The target is a DUF4286 family protein from a Phycisphaerales bacterium.

Target sequence: MPDIAYTVTATLPDPRTRDEYVAWLREGHLAQVMKGGATTAAILLLTDPASPIRVQTRYTFSSPDALDRYLHDHAPALRADGLARFPPARGVAFAREIATILSHPGHVQDPSRP

Starting binder sequence: DLYEFYLTWYYYFKYILGRDEETLERMREAAKRDAEALKEALLEANRRNPKMSEEEKEAMEEFIRRSFEEFRRGRFPFP

All structures and outcomes here come from computation, not from measurement.

## Step 1: F76Y

Problem: What does F76Y do by adding a hydroxyl to a ring in the binder's C-terminal loop?

Solution: Predicted binding is about the same, so Phe76 stays. Both rings lie against the target's Arg79 and Arg96. Tyrosine gains a hydrogen bond to Arg79 but loses the backbone hydrogen bond to Arg96. Elsewhere, binder Trp9, Ala59 and Met60 gain contacts, while Thr8 and Pro79 lose their hydrogen bonds to target Arg79. The gains and losses may cancel.

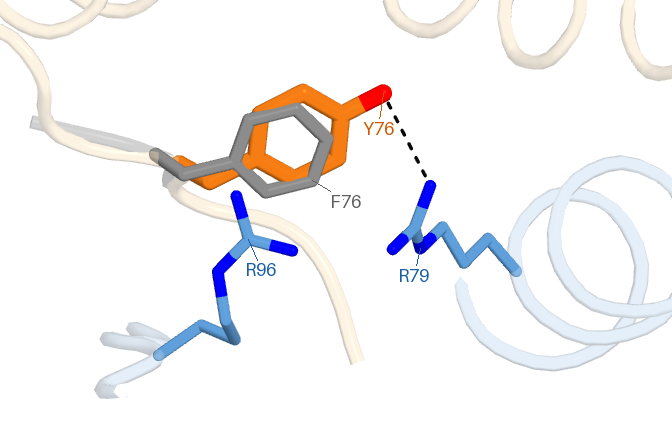
F76Y beside target Arg79 and Arg96, with the old side chain in gray, the new one in orange and target residues in blue. Dashes in these pictures mark polar contacts in a single prediction; the discussion ignores those that don't recur across predictions.

## Step 2: L7Y

Problem: How does the binder fare when L7Y puts an aromatic side chain on helix 1?

Solution: The substitution is predicted to weaken binding and is dropped. Leucine and tyrosine both rest on target Pro76, so the contacts alone do not explain the difference. Possibly the small, nonpolar proline ring is better matched by an aliphatic chain than by a rigid phenol.

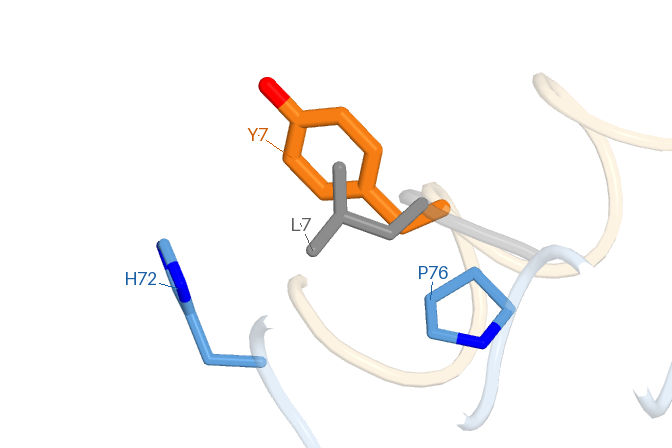
L7Y with target His72 and Pro76.

## Step 3: T8S+F63L

Problem: What follows when T8S+F63L shrinks side chains on binder helices 1 and 4?

Solution: Together they are predicted to impair binding, and neither is kept. Ser8 preserves threonine's hydrogen bond to target Arg79 but, lacking the methyl group, no longer packs against it. Leu63 meets target Leu83 and Pro88, as phenylalanine does. Binder Pro79 gains target Gly82 but loses Leu83 and its backbone hydrogen bond to Arg79. Thinner packing is a plausible cause, though neither substitution is tested alone.

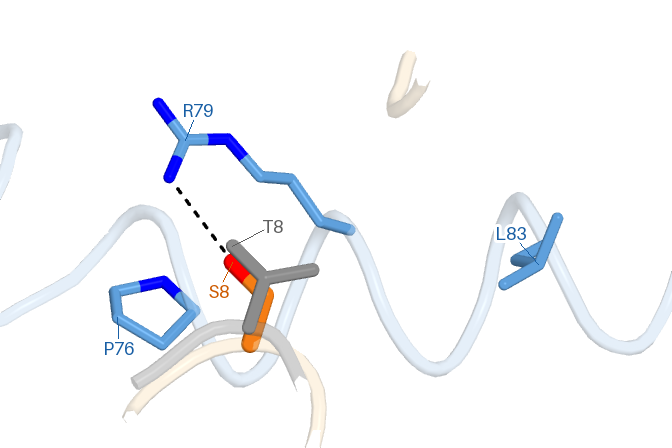
T8S with target Pro76, Arg79 and Leu83.

## Step 4: F78K

Problem: What happens when F78K exchanges a ring for a positive charge in the binder's terminal loop?

Solution: This is predicted to weaken binding greatly, so Phe78 remains. Its ring lies against target Arg79 and Leu83, whereas the lysine variant cannot be placed reliably on the target. Lysine probably gives up nonpolar packing while bringing a like charge close to the arginine.

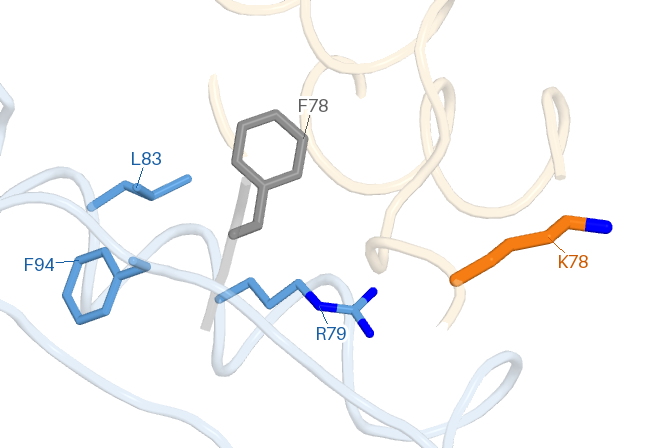
F78K laid onto the earlier design's pose, with target Arg79, Leu83 and Phe94.

## Step 5: F63V+F76R

Problem: F63V+F76R replaces two binder phenylalanines, on helix 4 and in the terminal loop. What is the effect?

Solution: The pair is predicted to impair binding severely and is discarded. In the best design so far, Phe63 covers target Leu83 and Pro88, and Phe76 sits against target Arg79 and Arg96. No trustworthy arrangement emerges for the variant. Valine may be too short for its patch, and the two target arginines may repel the new one, but these effects cannot be separated.

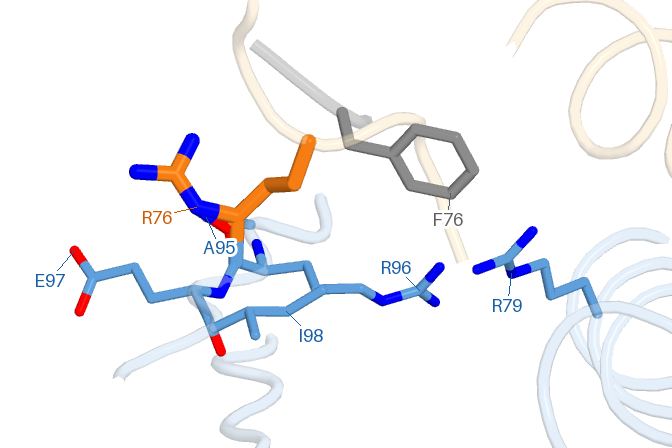
F76R with target Arg79, Ala95, Arg96, Glu97 and Ile98.

## Step 6: E4D+P79L

Problem: What comes of E4D+P79L, which shortens an acid on helix 1 and changes the binder's last residue?

Solution: Binding is predicted to hold level, and the starting design remains the best design so far. Glu4 forms salt bridges with target Arg79 and Arg96, while the shorter Asp4 only grazes target Leu71 and Arg79. At the other end, Leu79 retains proline's contacts with target Arg79 and Phe94, loses Leu83, reaches Tyr21 and Trp24, and adds a backbone hydrogen bond to Tyr6. These new contacts may offset the missing salt bridges.

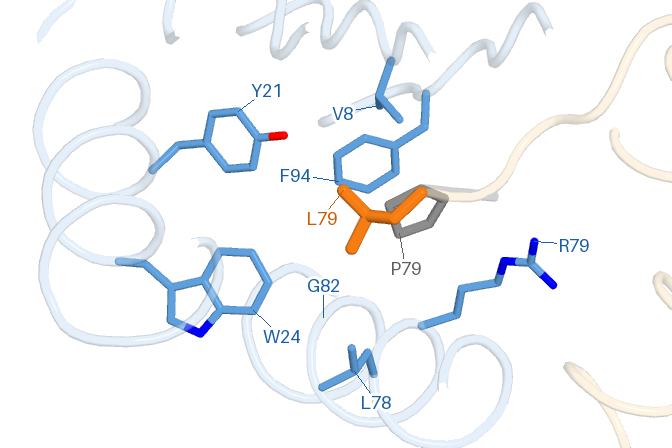
P79L among target residues including Tyr21, Trp24, Arg79 and Phe94.

## Step 7: F76S

Problem: How does a small polar residue do in the binder's terminal loop, with F76S?

Solution: F76S is predicted to improve binding and gives the new best design so far. Serine still touches target Arg96, but lacks phenylalanine's backbone hydrogen bond to it and its packing on Arg79. Binder Glu4 trades target Arg79 for His72, which binder Tyr3 leaves. Meanwhile, binder Trp9 gains target Leu83, and binder Met60 gains Pro88.

Removing the ring may let the helices settle better. However, those last two contacts also appear with F76Y, which brings no predicted benefit, so they are not a full explanation.

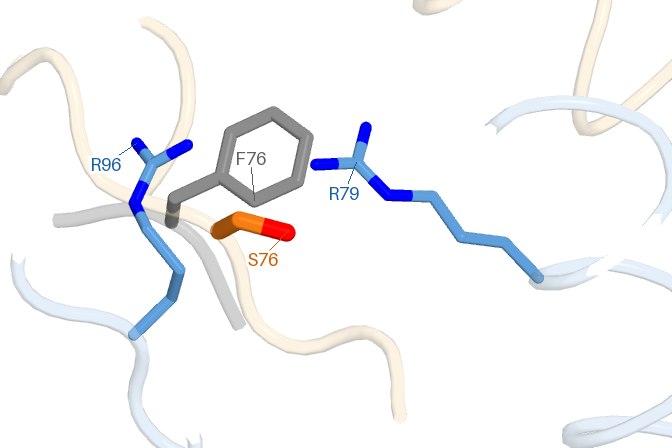
F76S with target Arg79 and Arg96.

## Step 8: Y11R

Problem: With Ser76 in place, what does Y11R on binder helix 1 do?

Solution: Little changes in predicted binding, and Tyr11 is retained. Tyrosine contacts target Ala77, and arginine contacts both Pro76 and Ala77, while other contacts shift in both directions. Arginine's hydrocarbon stem can plausibly stand in for the ring on these small nonpolar residues.

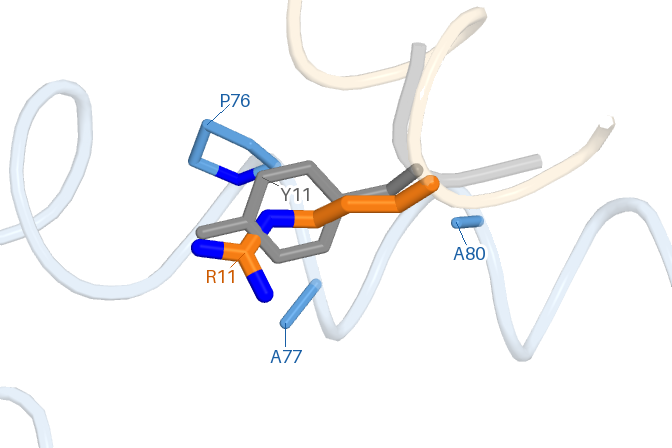
Y11R with target Pro76, Ala77 and Ala80.

## Step 9: I16L+G74Y

Problem: What results from I16L+G74Y, an isomer swap on binder helix 1 plus a new ring in the loop?

Solution: The two leave predicted binding essentially unchanged and are not carried forward. Ile16 touches target Ala84, and leucine reaches Ala80 as well. Gly74 makes a backbone hydrogen bond to target Arg96, which tyrosine merely brushes. A small gain may balance a small loss, or neither may matter much.

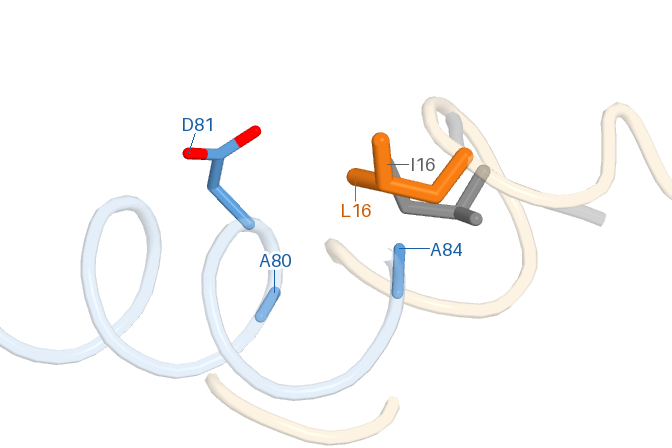
I16L with target Ala80, Asp81 and Ala84.

## Step 10: L7M+P77L

Problem: How does the binder respond to L7M+P77L, on helix 1 and in the terminal loop?

Solution: This combination is predicted to strengthen binding, and both substitutions join the best design so far. Met7 rests on target Pro76 just as leucine does, and binder position 77 only skims target Phe94 before and after. Binder Tyr3 regains target His72. Flexible methionine may fit the proline more closely, or losing Pro77 may relax the binder's loop, but the credit belongs to the pair.

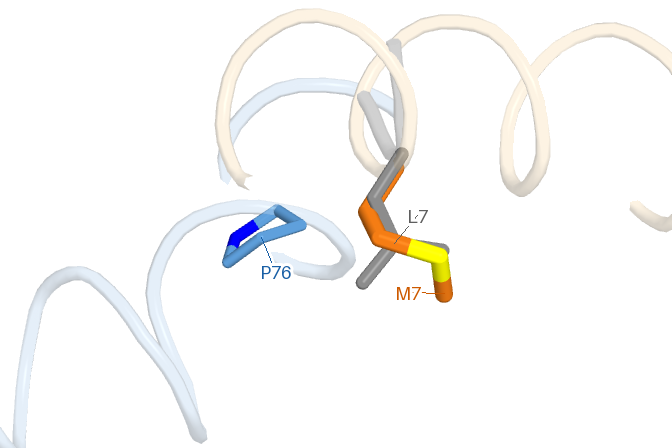
L7M with target Pro76.

## Step 11: T8F

Problem: What is the effect of T8F, which places a large ring in the middle of binder helix 1?

Solution: It is predicted to weaken binding sharply, so Thr8 stays. Threonine sits against target Pro76 and Arg79, and phenylalanine extends to Ala80 and Leu83 too. On binder helix 4, however, Ala59 loses target Pro88 and Met60 loses target Leu83. The ring may act as a wedge, gaining contacts for itself while holding the neighbouring helix away.

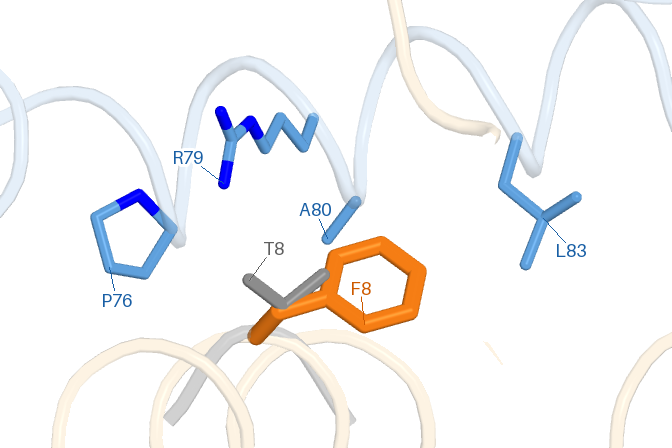
T8F with target Pro76, Arg79, Ala80 and Leu83.

## Step 12: L77I

Problem: L77I moves a side-chain branch closer to the backbone of the binder's terminal loop. What follows?

Solution: The swap is predicted to improve binding, and Ile77 is adopted. Either isomer makes only glancing contact with target Phe94. The differences lie elsewhere: binder Glu4 leaves target His72 and recovers its salt bridge with Arg79, and binder Ile16 gains target Ala80. Isoleucine's branching restricts the backbone, so it may act indirectly through the shape of the loop.

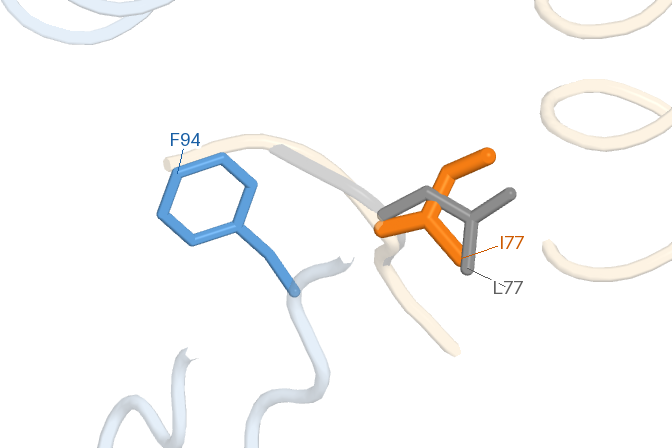
L77I with target Phe94.

## Step 13: L43I

Problem: What does the same exchange do on binder helix 3, as L43I?

Solution: No real change in binding is predicted, and Leu43 is kept. Neither residue has a lasting contact with the target, which fits a neutral result. The salt bridge from binder Glu4 to target Arg79 disappears, suggesting that it is not decisive by itself.

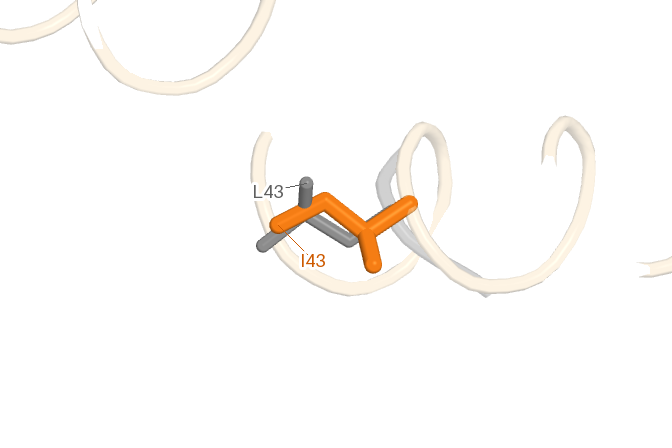
L43I, with no target residue near enough to be drawn.

## Step 14: P79S

Problem: What happens if the binder ends in serine, through P79S?

Solution: Predicted binding stays much the same, so Pro79 remains. Proline touches target Gly82 and Phe94, and serine keeps only Phe94. Binder Tyr12 loses target Ala84, and binder Glu4 switches from target Arg79 to His72. The chain end appears not to depend on the proline ring.

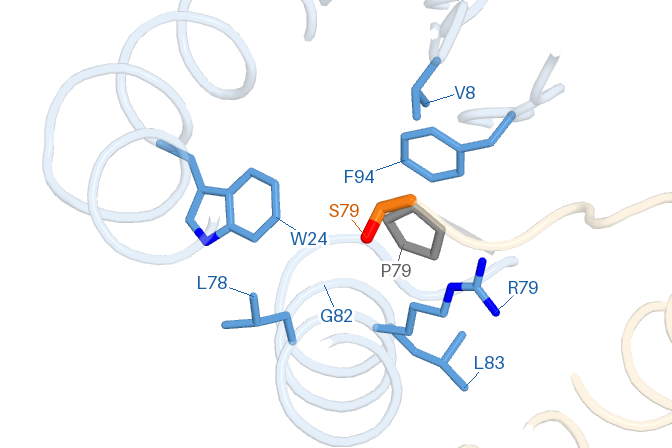
P79S among target residues including Arg79, Gly82, Leu83 and Phe94.

## Step 15: Y12R+I16Q

Problem: How does Y12R+I16Q fare, making two successive turns of binder helix 1 more polar?

Solution: These substitutions are predicted to impair binding greatly, and both are set aside. Tyr12 and Ile16 together cover target Ala80, Leu83 and Ala84, while the variant has no dependable modelled position. That nonpolar patch offers charged or polar groups little in return for shedding water, which may explain the loss. Either substitution, or both, could be responsible.

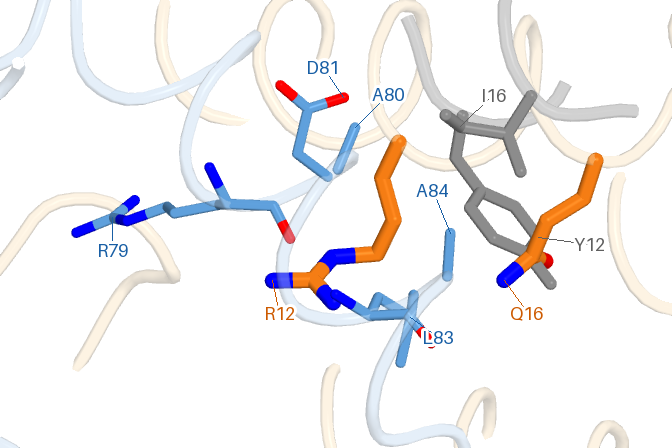
Y12R+I16Q laid onto the earlier design's pose, with target Arg79, Ala80, Asp81, Leu83 and Ala84.

## Step 16: L2F+Y15K

Problem: What does L2F+Y15K do, with a ring early in binder helix 1 and a positive charge farther along?

Solution: The pair is predicted to strengthen binding and enters the best design so far. Tyr15 has no stable target contact, but Lys15 lies against target Asp81 and Ala84 and forms a salt bridge with Asp81. Neither leucine nor phenylalanine at binder position 2 engages the target consistently.

Binder Glu56 and Phe78 gain target Ala89 and Leu83, respectively, while binder Ile16 loses both its alanine contacts and Glu4 trades its Arg79 salt bridge for target His72. The new charge pair is the likeliest explanation, although Y15K is not tested alone.

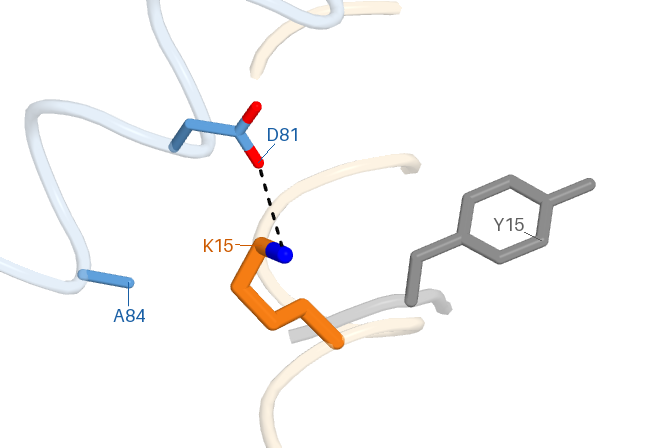
Y15K with target Asp81 and Ala84.

## Step 17: I77A

Problem: What comes of trimming a binder loop side chain to a methyl group with I77A?

Solution: Binding is expected to be about equal, and Ile77 stays. Its faint contact with target Phe94 vanishes with alanine. Binder Ser76 and Phe78 each lose a contact, while binder Pro79 exchanges target Gly82 for Val8 and a backbone hydrogen bond to Arg79. The loop seems able to rearrange. Since alanine does as well as isoleucine, branching alone cannot explain step 12.

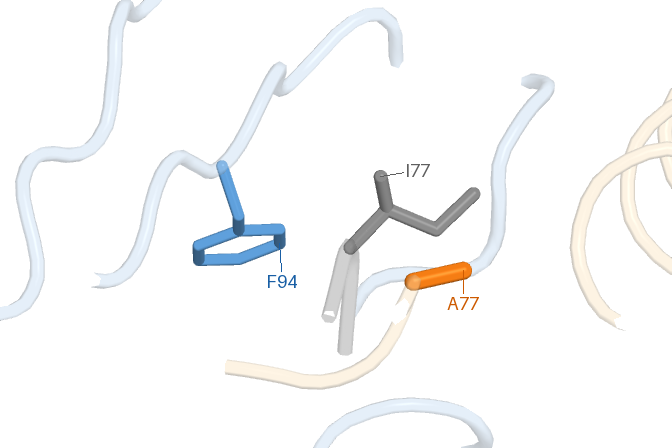
I77A with target Phe94.

## The final design

The best design overall carries L2F+L7M+Y15K+F76S+P77I and is predicted to bind far more strongly than the starting design.

Final binder sequence: DFYEFYMTWYYYFKKILGRDEETLERMREAAKRDAEALKEALLEANRRNPKMSEEEKEAMEEFIRRSFEEFRRGRSIFP

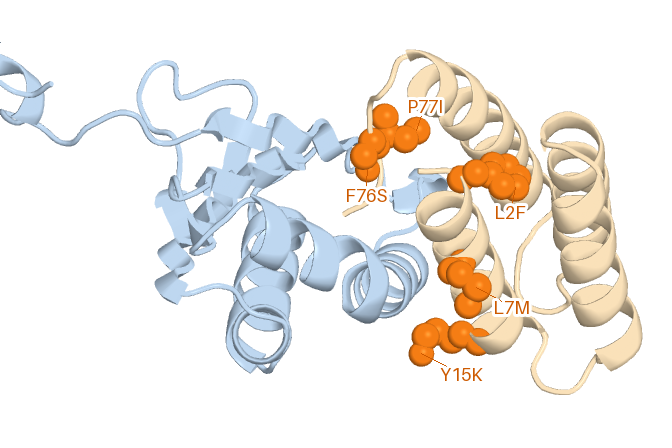
The whole final complex, with the target in pale blue, the binder in pale orange and side chains that differ from the start as orange spheres.

## What the target wants from a binder

The predictions favor mostly nonpolar cover for the target surface from Leu71 to Ala89. On binder helix 1, Tyr3 and Glu4 meet target His72, an aliphatic residue such as Met7 suits target Pro76, and position 11 accepts tyrosine or arginine. Position 8 does best with compact threonine. Binder Trp9 and Tyr12 cover the patch around target Leu83, and Lys15 supplies a positive charge beside target Asp81.

On binder helix 4, Ala59, Met60 and Phe63 offer nonpolar surfaces to target Leu83, Pro88 and Ala89. In the binder's loop, the predictions favor aromatic Phe78 against target Arg79 and Leu83, and small Ser76 beside target Arg96. Binder positions 77 and 79 are more tolerant.

The predictions disfavor bulky rings at binder positions 7 and 8, and lysine at 78. On the evidence of paired substitutions only, they also discourage making positions 12 and 16 both polar, and shrinking Phe63 alongside either serine at 8 or arginine at 76.